The target is a transcriptional repressor from a Thorarchaeota archaeon, or possibly one domain of it. Its site consists of helical surfaces and a connecting loop.

Target sequence: MMDLEEVTKRIRWSRHRATPQRLAVYEALCNAGSHPTVTEIYECARRRDPTISLATVYKTLQLFLDIGIVREMGYRNGSTRYDPEMAVHLNLVCIKCGCVDDYEVDLADTLSDVSARTGFLIREHRFEIHGVCSKCKLHTQTYPSRSCSNAVGRGSVVD

The starting design is a 63-residue minibinder: MDLSYEMEFGDLKIVEGFDEDGNWVVEVWKNGEVVWRAVTDADDFDRSNELVKKAYEIVKALQ

The two are predicted to dock like this:
């Protein structure tokens, strides 16, 4: 999560005003618990600023998505949730069985550096790593005869 | 609308949300009936905040 000085800088770099209400929405997002909805963020924000409207909170969250300091997550109940942690889920794609696993990684500093150095407005990012999953790797080591592979197996199974 | 919020004050409530046209609506309800309603552009943050403040004032006056 970013401190407010960095949030202010990111808002201004996108040519928007870093208003007290926008900063209060970011603080509310960080204090509203795990993966809050817009109404949960609103409830937190209005405890500090009772005059804030839900429209202001919603539109500020849209700005945060657009400038890449917050990401959104969907749940199957249809409620959008927000996360100020810019940790990225890598998609680990097995080239043997096609399974897809997720691995959480924090790239917030890297993405911030990209924006700062290039001026690029990051709207979304997706990272995939293609390889061999643990199950397929064990199959190759333990039972390579099924593969009939073009490569020489170097299984080190101790019999 | 997917986005709405209700605040209850006894037999009164304040409701905020988008209407079907995407405008921001603030209402005061009494006993299940709308007794005050105002609409603004959702991008007009100053106006939308003023409508919430006005709704609180109306609730206080009706209590």

The binder's strands face target Tyr42, Leu54 and Tyr58, and its helix lies along target Ser53 and Thr56. Every structure and outcome here is a prediction, untested by experiment.

We begin with Tyr5 to Asn, on the binder's first strand. The tyrosine rests against target Thr39, Tyr42 and Glu43 and hydrogen-bonds to Glu43. With this edit, the binder likely ranks below the running best, which is still the starting design. No reliable pose emerges; asparagine is probably too small to cover that surface.

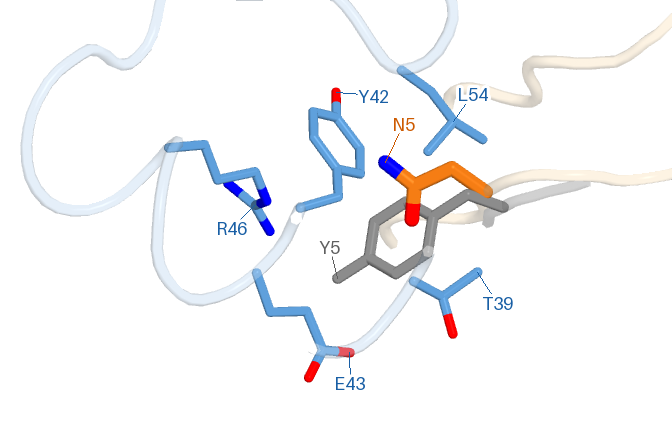
Tyr5 to Asn, overlaid on the earlier pose near target Thr39, Tyr42 and Glu43, with the old side chain gray, the new one orange and target residues blue. Throughout, dashed lines are the polar contacts of just the one model drawn; the description keeps to bonds found in a majority of the models.

Tyr5 to Thr replaces the same ring. If the binder takes on this edit, its engagement will likely be impaired. The pose is again uncertain, suggesting that a hydroxyl cannot substitute for the ring's area and reach.

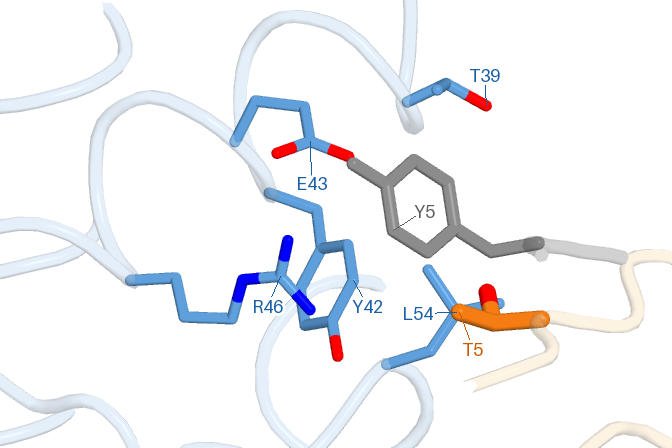
Tyr5 to Thr near target Thr39, Tyr42 and Glu43.

Leu3 to Tyr alters a binder loop residue nestled against target Val38, Leu54 and Tyr58. Swapped into the running best, it is predicted to impair binding. The mutant has no dependable placement, perhaps because the ring crowds this hydrophobic patch.

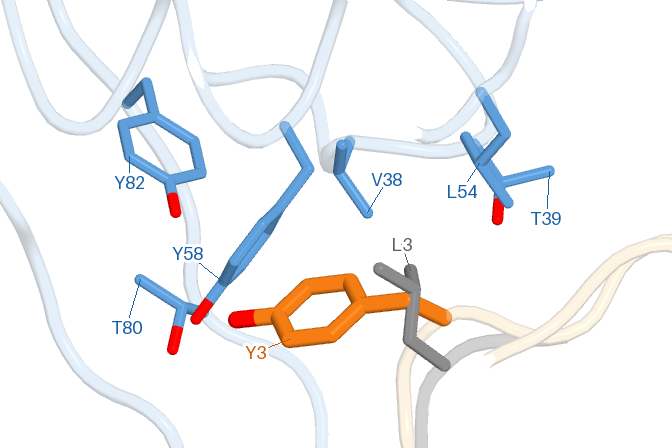
Leu3 to Tyr near target Val38, Leu54 and Tyr58.

Phe45 to Leu lies in the binder's helix, where the ring contacts target Thr56 and Lys59. Predicted binding is greatly improved, and this mutant becomes the running best. Leucine keeps both contacts and adds target Ala55, so a smaller nonpolar side chain seems to seat better.

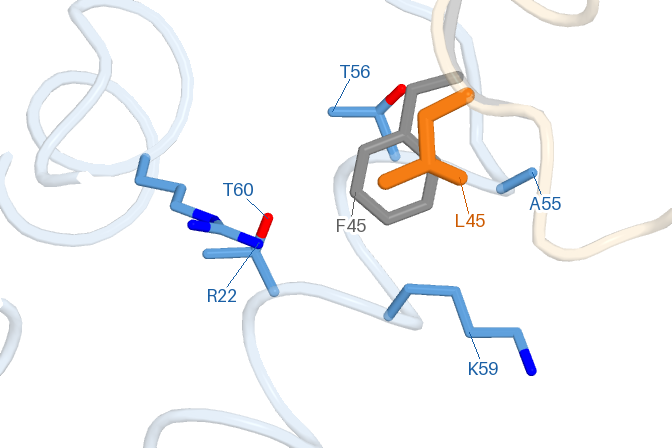
Phe45 to Leu near target Ala55, Thr56 and Lys59.

Tyr56 to Lys changes a binder helix residue that hydrogen-bonds to target Arg46 and the backbone of Pro50. Calculations indicate that it disfavors complex formation. Lysine keeps the backbone bond but brings a positive charge beside Arg46, which probably repels it.

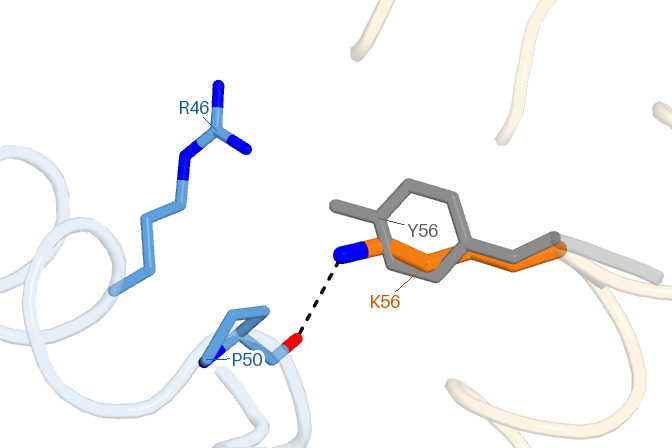
Tyr56 to Lys near target Arg46 and Pro50.

Leu3 to Phe returns to the binder residue touching target Val38, Leu54 and Tyr58. The expected effect on binding is strongly unfavorable, with no trustworthy pose. Since both aromatic replacements lose ground, shape is a likelier problem than tyrosine's hydroxyl.

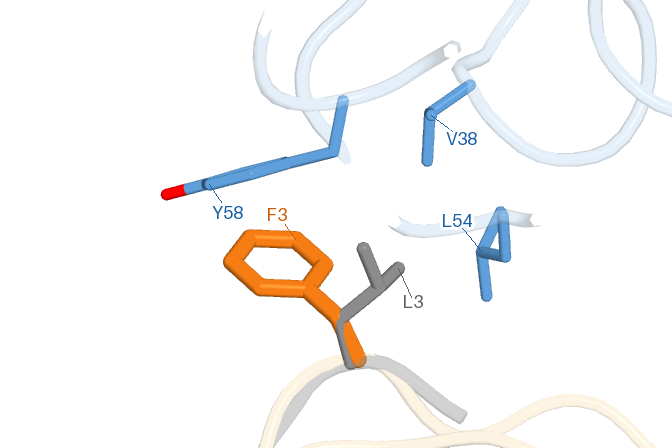
Leu3 to Phe near target Val38, Leu54 and Tyr58.

The next mutant combines Leu3 to Val, Tyr5 to Lys and Glu16 to His. Binder Leu3 and Tyr5 make the contacts already described, while Glu16, on the second strand, hydrogen-bonds to target Tyr42 and the Leu54 backbone. With these edits, the binder likely ranks far below the running best. Its placement is unresolved, and no single edit can be blamed.

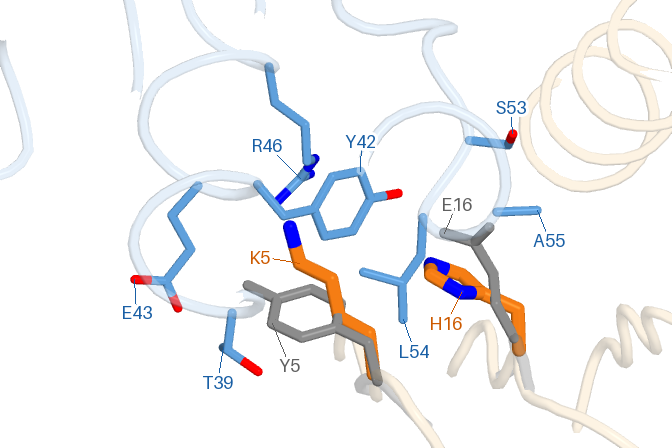
Tyr5 to Lys and Glu16 to His, overlaid on the earlier pose near target Tyr42, Glu43 and Leu54.

Leu45 to Glu puts a charge where the binder touches target Ala55, Thr56 and Lys59. Engagement will likely be impaired. Glutamate forms a salt bridge with target Arg22, and binder Glu16 now leans on target Leu54. However, leucine's packing disappears, as do hydrogen bonds from binder Ser48 to target Ser53 and binder Asn49 to target Gln21. The gains apparently fall short of the losses.

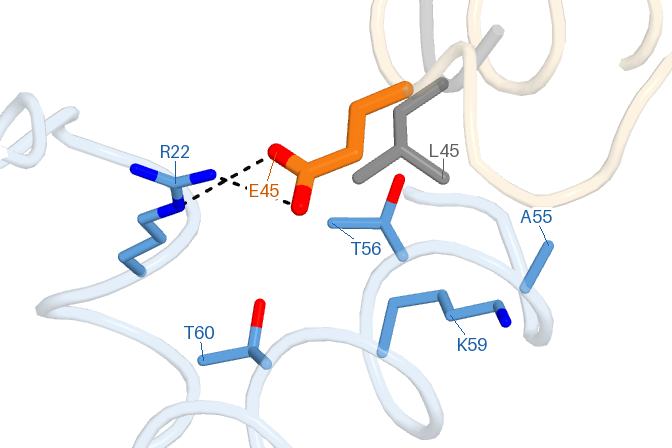
Leu45 to Glu near target Arg22, Ala55, Thr56 and Lys59.

Trp29 to Leu changes a residue on the binder's third strand with no lasting target contact. It leaves predicted binding about the same and is not kept. Leucine also stays clear of the target, which probably explains the tolerance. Elsewhere, binder Glu16 gains contact with target Leu54, and binder Tyr56 loses its bond to target Arg46.

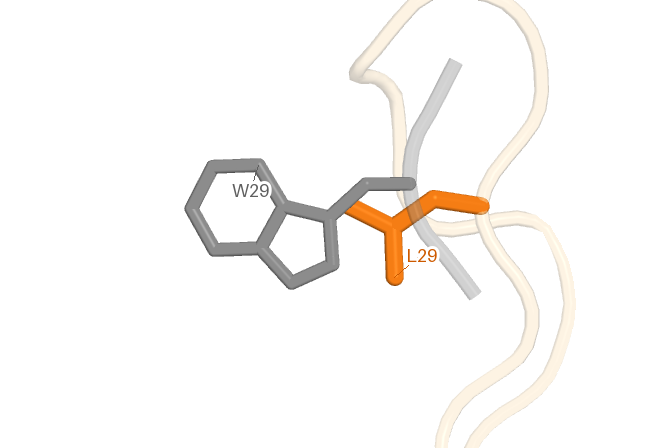
Trp29 to Leu, with no target residue close enough to draw.

Now take Met1 to Pro, Glu16 to Gln and Lys53 to Trp together. Binder Met1 has no stable contact, Glu16 bonds to target Tyr42 and the Leu54 backbone, and Lys53 touches target Thr51. Predicted binding improves, and all three edits enter the running best. Proline rests on target Tyr58, glutamine keeps both bonds, and tryptophan makes no persistent contact. Binder Tyr56 loses its bond to target Arg46. The proline's packing may help, but the contributions cannot be separated.

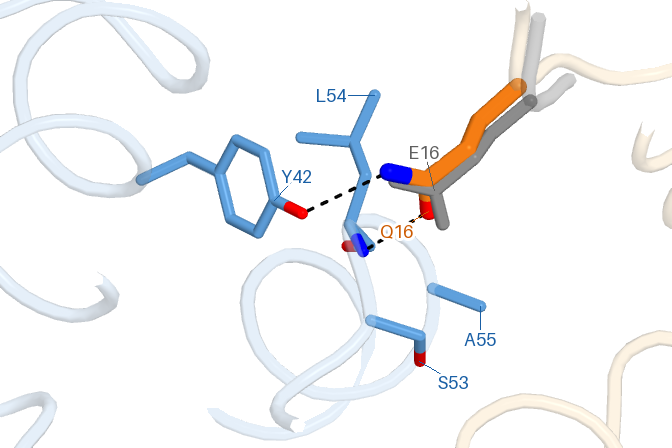
Glu16 to Gln near target Tyr42 and Leu54.

Trp24 to Phe shrinks a ring on the binder's third strand that contacts target Leu54 and Ala55. Calculations indicate that it favors complex formation, so it is carried forward. Phenylalanine touches target Ser53 and Ala55, while binder Gln16 now packs against target Leu54, and binder Phe18 against Leu54 and Ala55. The smaller ring plausibly lets its neighbors close in.

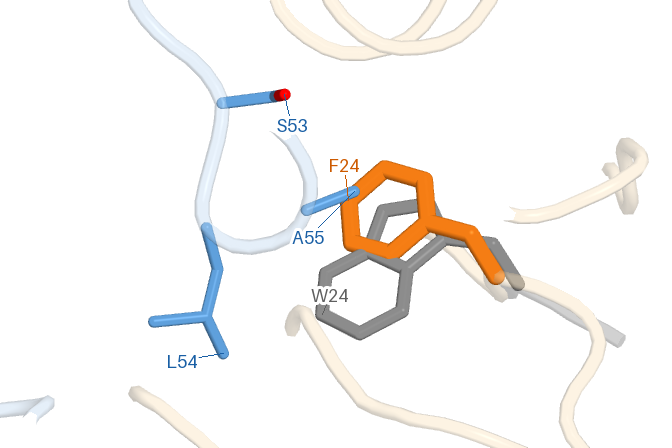
Trp24 to Phe near target Ser53, Leu54 and Ala55.

Met7 to Trp enlarges a residue on the binder's first strand that lies against target Arg46. The predicted effect is highly unfavorable. No convincing pose is found; a rigid double ring may not fit where flexible methionine does.

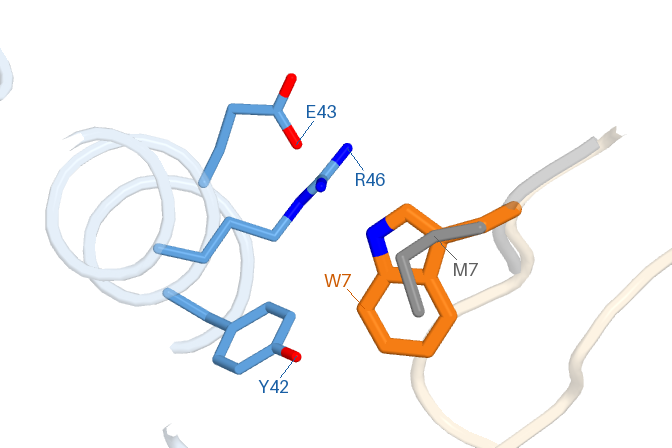
Met7 to Trp, overlaid on the earlier pose near target Tyr42, Glu43 and Arg46.

Consider Leu3 to Phe, Gln16 to Phe and Ala42 to Ile. Binder Leu3 sits in its hydrophobic patch, Gln16 engages target Tyr42 and Leu54, and loop residue Ala42 just grazes target Ala55 and Lys59. This mutant likely ranks well below the running best, and its pose is uncertain. Leu3 to Phe was damaging alone, so we learn little about the other two edits.

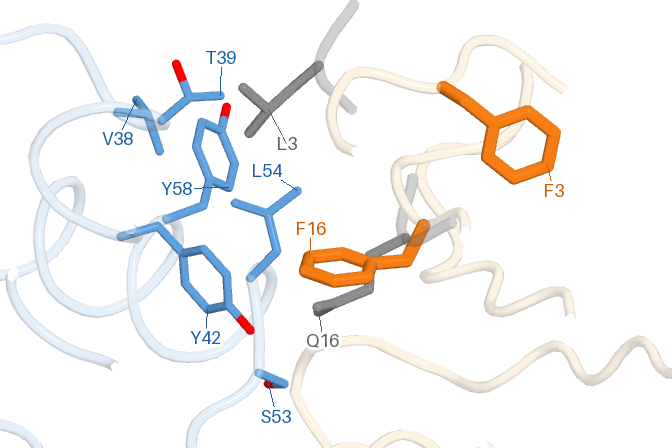
Leu3 to Phe and Gln16 to Phe, overlaid on the earlier pose near target Val38, Tyr42, Leu54 and Tyr58.

Ser48 to Glu replaces a binder helix residue that hydrogen-bonds to target Ser53. If the binder takes it on, engagement will likely be severely impaired. There is no reliable pose, possibly because a long, charged side chain cannot be accommodated at such close quarters.

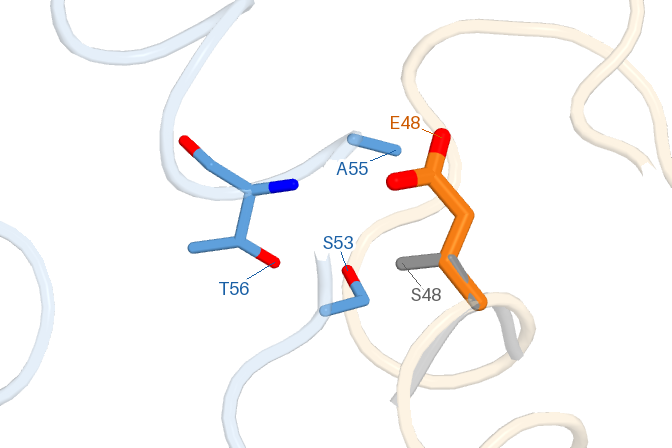
Ser48 to Glu, overlaid on the earlier pose near target Ser53, Ala55 and Thr56.

Another mutant joins Met7 to Leu, Phe18 to Met and Asn49 to Ile. Binder Met7 contacts target Arg46, Phe18 covers target Leu54, Ala55 and Tyr58, and Asn49 hydrogen-bonds to target Gln21, Ser53 and Thr56. Together the edits sharply impair predicted binding and leave the pose unsettled. Isoleucine's side chain cannot hydrogen-bond, a plausible cause, though that edit is not isolated.

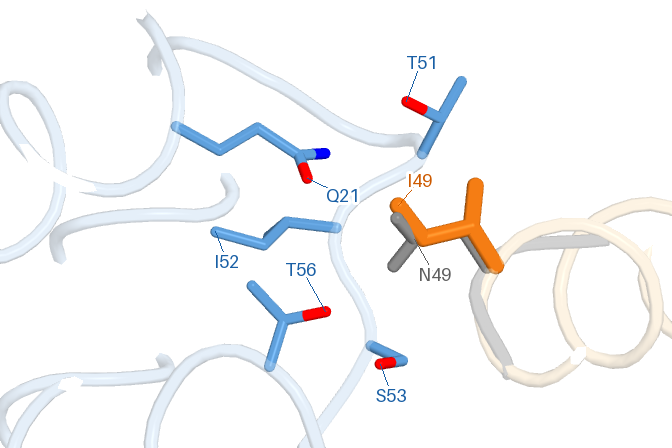
Asn49 to Ile, overlaid on the earlier pose near target Gln21, Ser53 and Thr56.

Leu45 to Glu recurs on the updated running best, where leucine still touches target Ala55, Thr56 and Lys59. Predicted binding is essentially unchanged, and leucine stays. Glutamate again pairs with target Arg22, and binder Ser48 again loses its bond. This time the Thr56 contact and binder Asn49's bond to target Gln21 survive, which may explain the milder outcome.

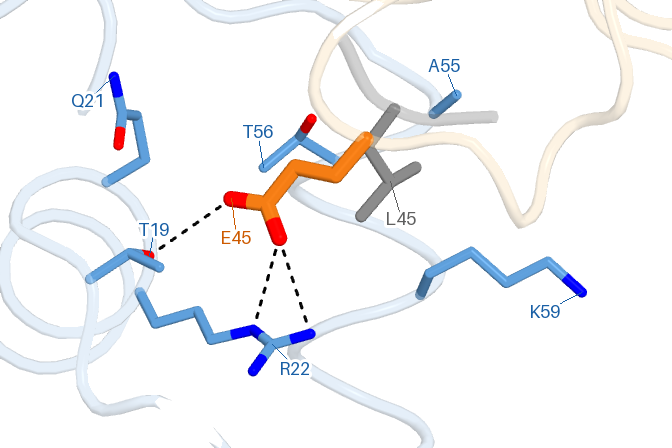
Leu45 to Glu near target Gln21, Arg22, Thr56 and Lys59.

The best design overall carries Met1 to Pro, Glu16 to Gln, Trp24 to Phe, Phe45 to Leu and Lys53 to Trp. It has a confidently modelled interface and is predicted to bind far better than the start.

Its sequence: PDLSYEMEFGDLKIVQGFDEDGNFVVEVWKNGEVVWRAVTDADDLDRSNELVWKAYEIVKALQ

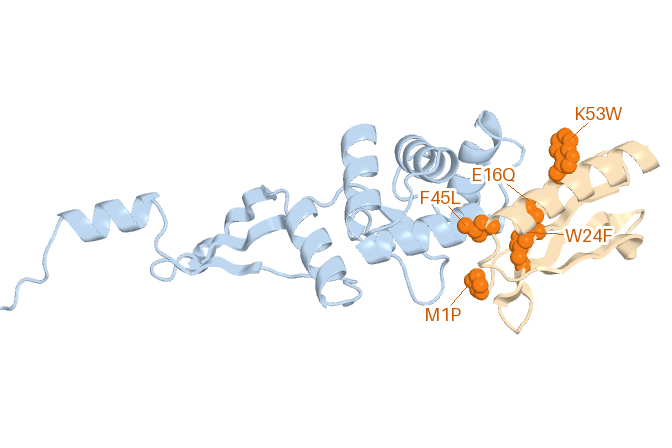
The final complex, with the target pale blue, the binder pale orange and side chains that differ from the start as orange spheres.

What does this target want? The predictions favor closely fitted nonpolar side chains around target Leu54, Ala55 and Tyr58: binder Leu3, Phe24 and Leu45, supported by Phe18 and perhaps Pro1. They favor tyrosine at binder position 5, across target Thr39, Tyr42 and Glu43, with flexible Met7 beside target Arg46. The polar contacts retained are binder Gln16 to target Tyr42 and the Leu54 backbone, compact Ser48 and Asn49 around target Ser53, and a salt bridge from binder Asp43 to target Lys59.

On the binder, the predictions argue against aromatic rings at position 3, small polar residues at 5, tryptophan at 7, glutamate at 48 and lysine at 56. At 24 and 45 they prefer the smaller nonpolar option to the original ring, and trading Leu45 for a salt bridge at best breaks even.